Interviewer: The target is a bacterial DUF302 domain-containing protein, with this sequence: MDLQTPYAFGKTVQSSFEETETKVRKELLQEGFGILTEIDVSRKFKEKLDRNFRKYVILGACNPAMAWEAFARELNIGTLLPCNVVVYETDDGSTAVMIMDPVAALALIGNPEISQLAGKVREKMERVLSVL

The starting binder is a nanobody, numbered sequentially along its chain: QVQLQESGGGLVQAGGSLRLSCTASGRTISDYNMGWFRQAPGKEREFVATVSQINGDTDYADSVKGRFTISRDNAKNTVYLQMNSLKPEDTAVYYCAATVGRYARKEKYYEYWGQGTQVTVSS

The two are predicted to dock like this:
Amino acid sequence: MDLQTPYAFGKTVQSSFEETETKVRKELLQEGFGILTEIDVSRKFKEKLDRNFRKYVILGACNPAMAWEAFARELNIGTLLPCNVVVYETDDGSTAVMIMDPVAALALIGNPEISQLAGKVREKMERVLSVL
Amino acid sequence: QVQLQESGGGLVQAGGSLRLSCTASGRTISDYNMGWFRQAPGKEREFVATVSQINGDTDYADSVKGRFTISRDNAKNTVYLQMNSLKPEDTAVYYCAATVGRYARKEKYYEYWGQGTQVTVSS
Repeated sequence: MDLQTPYAFGKTVQSSFEETETKVRKELLQEGFGILTEIDVSRKFKEKLDRNFRKYVILGACNPAMAWEAFARELNIGTLLPCNVVVYETDDGSTAVMIMDPVAALALIGNPEISQLAGKVREKMERVLSVL
Repeated sequence: QVQLQESGGGLVQAGGSLRLSCTASGRTISDYNMGWFRQAPGKEREFVATVSQINGDTDYADSVKGRFTISRDNAKNTVYLQMNSLKPEDTAVYYCAATVGRYARKEKYYEYWGQGTQVTVSS
């Protein structure tokens, strides 16, 4: 099932959380995106607040060549990067994958060269989703 | 694709030390969590150690904790296993492996494997 918000797009799949996260990482790498950051949100809430939260991970995905171009044009773009991909377990036991929409998010910068780059990133992310 | 090649195995006396190396080709290991597994004769392959690609965090099987150290050198595309205070129970074929996933204790998530290197610890 396709999911969309003003700032993100993605879908739900029937695979387990662990299997889905692993496949997302593989498919991101196939498109040139390594994972630079990861935040296990469920674990952090348990550690910091002693509260249970659904399985939820935030992955900071980065294509180094595209990031280099972005920083060359807008040094402060790092406040909006890396591209976050989130994976979480839904209430019915399926798994959601949501990706920050770089076209929507980076439009705030007001730079056409960044907007063109964001479009290329979105195309790659759409390909990742298509094979999940 | 990643090809992995272990080296450094051999025969060593109990109490001794050995350092295994695993050199990767085809792709950089900087995108992978790297691990060591081992298989003794007649036993299932078991997790030994892992090192994370993002922050270098390590994790160890209880049986080797405090004696073995995993490390990575991304510039040399190589992962190491320093094995100290070796025991006859450490005798096994040691395998290097790579995964993009963070479930690095679980053999089923490792996509790429070396051929293994024999470590024999005599009493």

How does it sit?

Designer: Its CDR3 lies along a target helix. The binder's Arg102 forms salt bridges with the target's Glu21 and with Asp40 on a neighbouring strand, while Tyr103, Lys106 and Tyr109 engage Glu18 and Glu21. Further along, the binder's Val100 rests against Arg25 and Lys26, and its Glu111 pairs with Lys26. In CDR1, Asp31 and Tyr32 touch the target's Leu29. In CDR2, Gln53 hydrogen-bonds to the backbone of the target's Ile35, and Ile54 covers the strand from Ile35 to Glu38.

These structures, and every gain, loss or tie, are computed rather than measured. Each edit is compared with the parent, the best design so far.

Interviewer: What does Tyr103Phe in CDR3 do?

Designer: It gives a far poorer predicted binder. Tyr103 lies against the target's Glu18 and Glu21 and hydrogen-bonds to Glu21, whereas the variant has no reliable pose. Phenylalanine keeps the ring and lacks only the hydroxyl, which suggests that a ring among these carboxylates needs a hydrogen-bond donor.

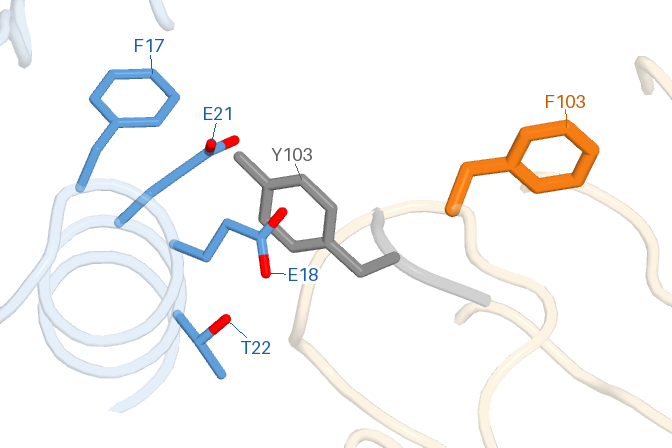
Tyr103Phe laid onto the parent's pose near the target's Glu18 and Glu21, with the old side chain gray, the new one orange and target residues blue. Dashes in these pictures mark polar contacts in a single prediction; the text goes by what most predictions agree on, which may be fewer bonds.

Interviewer: And Ile54Val, in CDR2?

Designer: Predicted binding is improved, and this becomes the parent. Valine keeps isoleucine's contacts with the target's Ile35, Thr37 and Glu38 but gives up Leu36. A shorter branched side chain may sit more comfortably against the strand, though the contacts alone don't explain the gain.

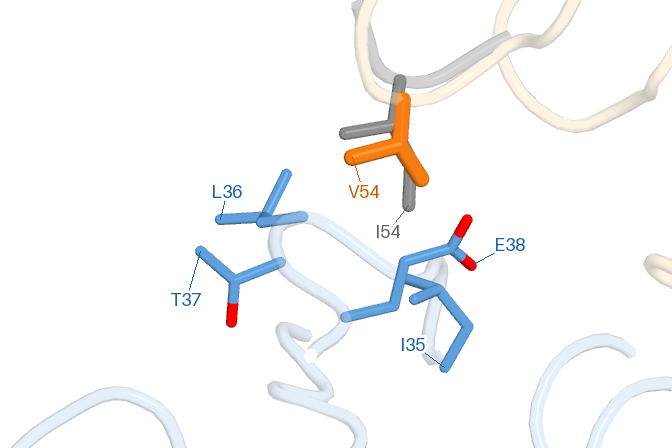
Ile54Val beside the target's Ile35, Leu36, Thr37 and Glu38.

Interviewer: How does Tyr32Val in CDR1 fare?

Designer: It ranks far worse. Tyr32 leans on the target's Leu29, and with valine the complex can't be placed with confidence. Valine is hydrophobic too, but may be too short to cover the leucine or to support the binder's own loops as the ring might.

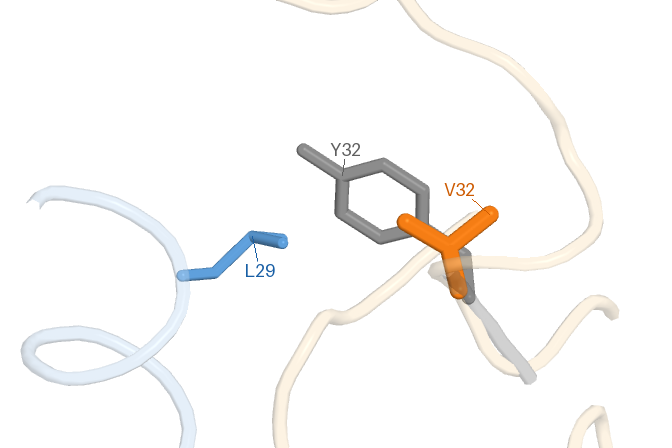
Tyr32Val beside the target's Leu29.

Interviewer: What about Arg102Tyr in CDR3?

Designer: That is a large predicted loss. Arg102 lies against the target's Glu21, Arg25 and Glu38, with salt bridges to Glu21 and Asp40. The tyrosine variant finds no dependable pose. A neutral ring can't balance those acids, and their attraction to arginine probably outweighs any repulsion from the nearby Arg25.

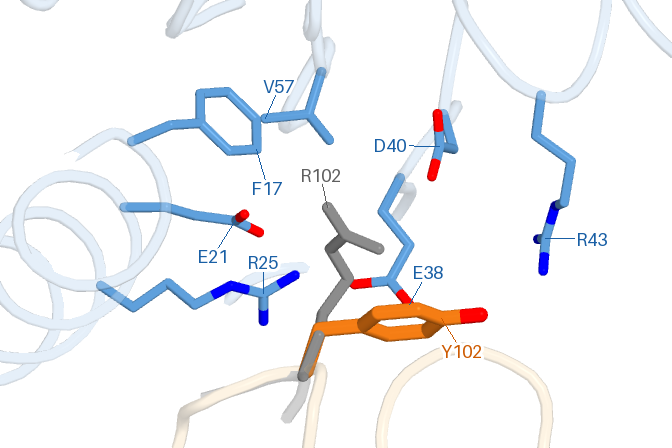
Arg102Tyr laid onto the parent's pose, among target residues including Glu21, Arg25, Glu38 and Asp40.

Interviewer: Back at position 103, what comes of Tyr103Gln?

Designer: The variant is predicted to bind more weakly. Glutamine makes no lasting contact where tyrosine engaged the target's Glu18 and Glu21. The binder's Val54 regains Leu36, but CDR3 loosens: Val100 loses its backbone hydrogen bond to Arg25, Arg102 its packing against Arg25, and Lys106 its salt bridge to Glu18. Glutamine can donate hydrogen bonds, so the position seems to need a ring's reach and rigidity as well.

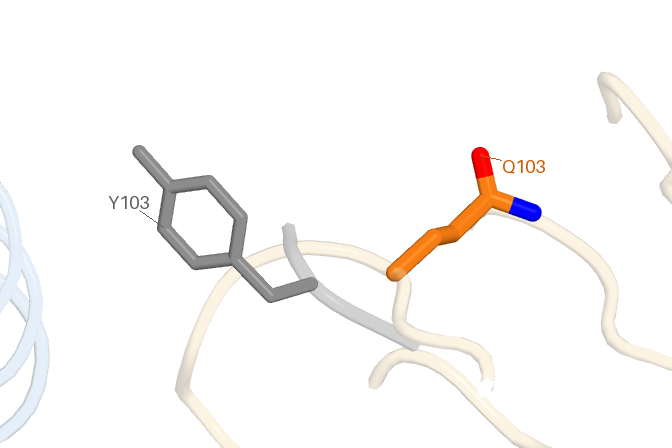
Tyr103Gln with the old binder laid onto the new pose, and no target residue near enough to draw.

Interviewer: Where does Asp31Trp in CDR1 come out?

Designer: It is a better predicted binder and takes over as parent, keeping Val54. Aspartate touched only the target's Leu29. Tryptophan holds that contact and spreads over Gly34, Ile35, Leu36 and Pro64, while the binder's Val54 lets go of Thr37. This patch is largely nonpolar, so a broad ring plausibly buries surface that a small, charged side chain leaves uncovered.

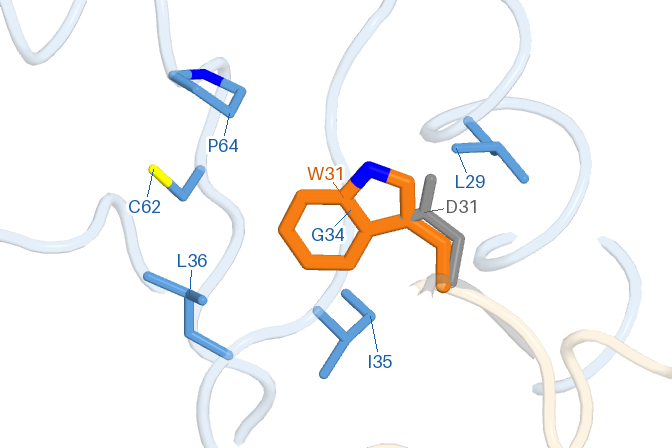
Asp31Trp with the target's Leu29, Gly34, Ile35, Leu36, Cys62 and Pro64.

Interviewer: What happens with Arg102Ala?

Designer: Predicted binding is sharply reduced. Alanine has neither the length nor the charge for arginine's salt bridges to the target's Glu21 and Asp40, and no trustworthy pose emerges. Since a small residue fares like a bulky one, the missing positive side chain is a likelier cause than crowding.

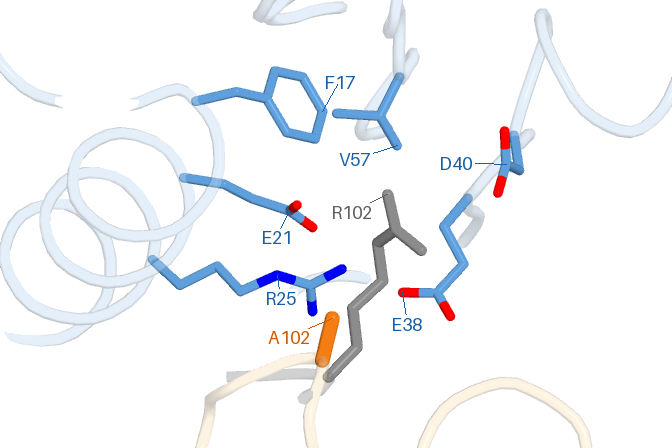
Arg102Ala among target residues including Glu21, Arg25, Glu38 and Asp40.

Interviewer: And Arg102Tyr on the parent that now carries Trp31?

Designer: Again it ranks far worse. Without the arginine that links the target's Glu21 and Asp40, the placement is once more uncertain. The added packing in CDR1 apparently can't compensate.

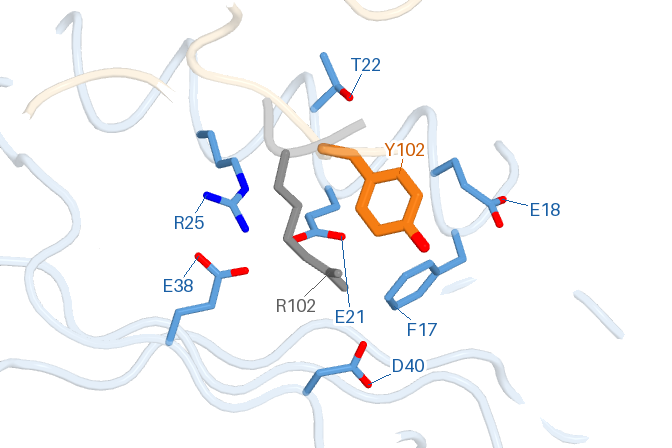
Arg102Tyr near target residues including Glu21, Arg25, Glu38 and Asp40.

Interviewer: Next door in CDR3, what does Gly101Tyr do?

Designer: The result is a much poorer predicted binder. Gly101 just grazes the target's Thr22 and Arg25, and the tyrosine variant has no well-defined pose. The loop runs close to the helix here, so there is probably too little room for a ring.

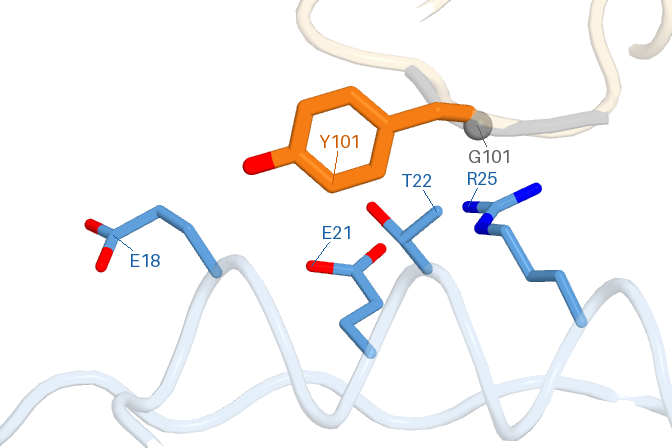
Gly101Tyr beside the target's Glu18, Glu21, Thr22 and Arg25.

Interviewer: And Gly101Ser?

Designer: This one is predicted to bind more tightly, and Ser101 joins Trp31 and Val54 in the parent. Where glycine hardly reached the target, serine nestles against Thr22 and hydrogen-bonds to it. The binder's Arg102 also picks up packing with Glu38, and Lys106 with Glu18. Serine seems small enough for the gap while offering the threonine a polar partner.

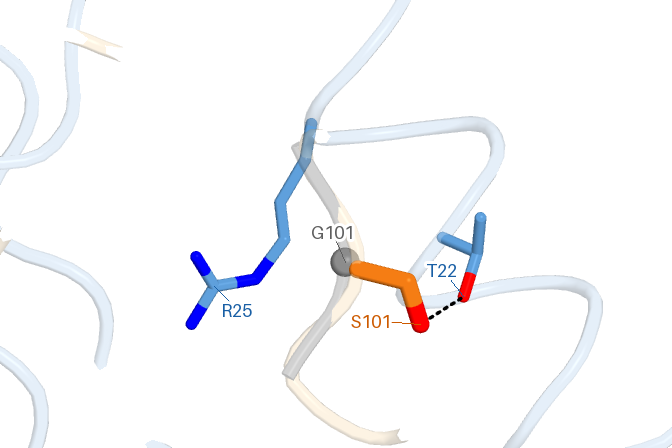
Gly101Ser beside the target's Thr22 and Arg25.

Interviewer: What is the effect of Glu111Asp, late in CDR3?

Designer: Predicted binding is essentially unchanged, so the parent stays. The shorter acid keeps the salt bridge to the target's Lys26 but no longer packs against it, and the binder's Arg102 loses its packing with Arg25. Lysine's flexibility may let it meet either acid.

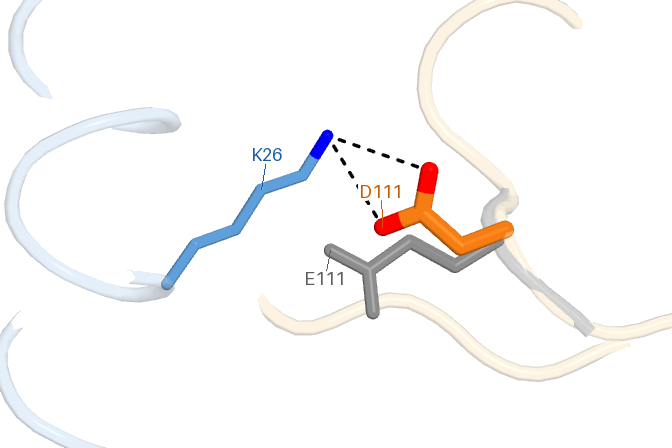
Glu111Asp beside the target's Lys26.

Interviewer: How about Ser52His in CDR2?

Designer: It is a predicted loss. Serine only brushes the target's Glu38, and histidine makes a hydrogen bond to it. However, the binder's Val54 shifts from Glu38 to Ile35 and Leu36, and Glu111 loses its salt bridge to Lys26. The larger side chain may nudge the binder into a poorer fit that the new bond doesn't repay.

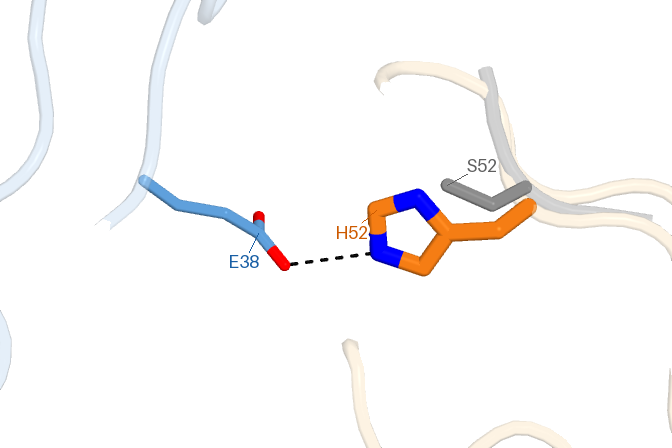
Ser52His beside the target's Glu38.

Interviewer: What does Arg27Lys in CDR1 bring?

Designer: It ranks about level with the parent and isn't kept. Arginine skims the target's Leu29 and Gln30, and lysine has no consistent contact, as might be expected at the rim. The salt bridge from the binder's Glu111 to Lys26 disappears here too, which suggests that it contributes little and doesn't by itself explain the previous round.

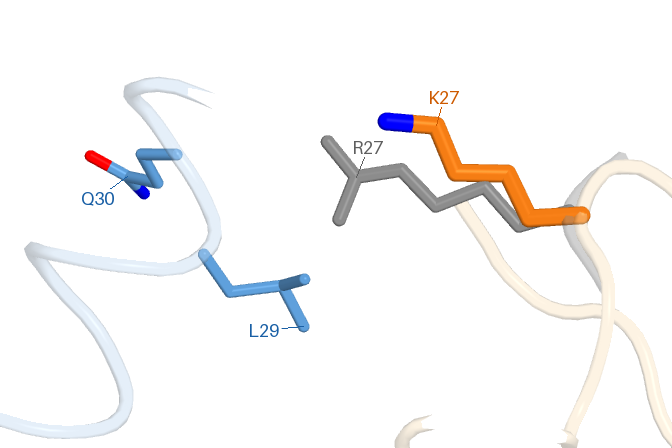
Arg27Lys near the target's Leu29 and Gln30.

Interviewer: And Tyr109Val in CDR3?

Designer: Predicted binding is reduced. Tyr109 hydrogen-bonds to the target's Glu18 and lies across Glu18, Glu19 and Thr22. Valine keeps no stable hold on the helix, and the binder's Glu111 again parts from Lys26. Losing both the ring and its hydroxyl is the likely cost, though this edit can't separate the two.

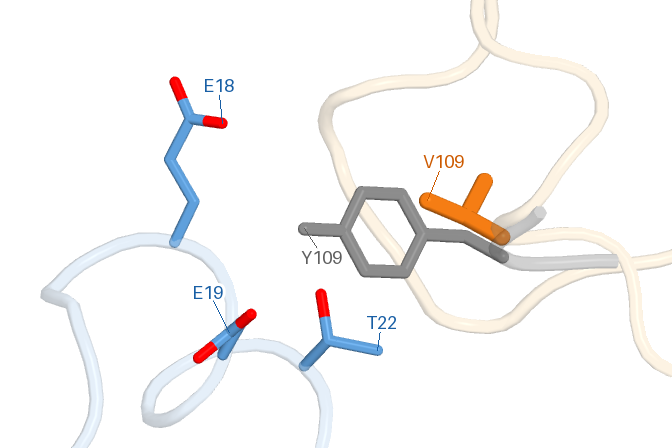
Tyr109Val near the target's Glu18, Glu19 and Thr22.

Interviewer: How does Tyr103Trp compare?

Designer: There is no clear predicted gain or loss, and tyrosine stays. In this parent, Tyr103 rests on the target's Glu18 and hydrogen-bonds to Glu21. Tryptophan contacts Phe17, Glu18 and Glu21, and hydrogen-bonds to Glu18 instead. It has both a ring and a donor, which may be why it is tolerated when phenylalanine and glutamine, each offering just one, are not.

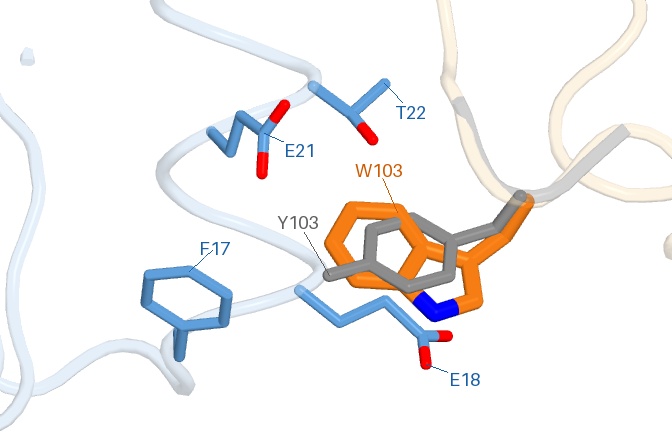
Tyr103Trp with the target's Phe17, Glu18, Glu21 and Thr22.

Interviewer: Which design is best overall?

Designer: The one carrying Asp31Trp + Ile54Val + Gly101Ser. It ranks far better than the start, and its predicted interface is confident. Its sequence is: QVQLQESGGGLVQAGGSLRLSCTASGRTISWYNMGWFRQAPGKEREFVATVSQVNGDTDYADSVKGRFTISRDNAKNTVYLQMNSLKPEDTAVYYCAATVSRYARKEKYYEYWGQGTQVTVSS

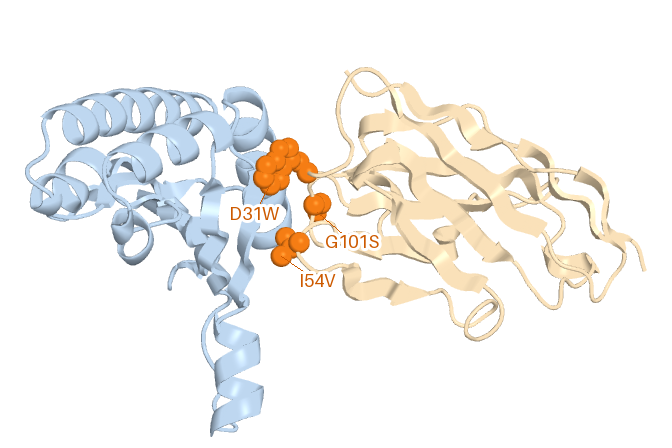
The whole final complex, with the target pale blue, the binder pale orange and the side chains that differ from the start as orange spheres.

Interviewer: So what does this target want from a binder?

Designer: The predictions favor a CDR3 matched to the acidic face of the helix. That means arginine at binder position 102 for the target's Glu21 and Asp40, an aromatic with a hydrogen-bond donor at 103, tyrosine at 109 for Glu18, and a small polar serine at 101 for Thr22. The binder's Gln53, Val100 and Lys106 also make contacts in the final model, but no edit tests them.

Around the target's Leu29 and the adjoining strand, the predictions favor nonpolar cover from the binder: tryptophan at 31, tyrosine at 32 and a compact valine at 54. Positions 27 and 111 tolerate the like-charged swaps tried. They argue against removing the charge at 102, dropping the ring or donor at 103, shrinking the tyrosines at 32 and 109, or putting a bulky side chain at 52 or 101.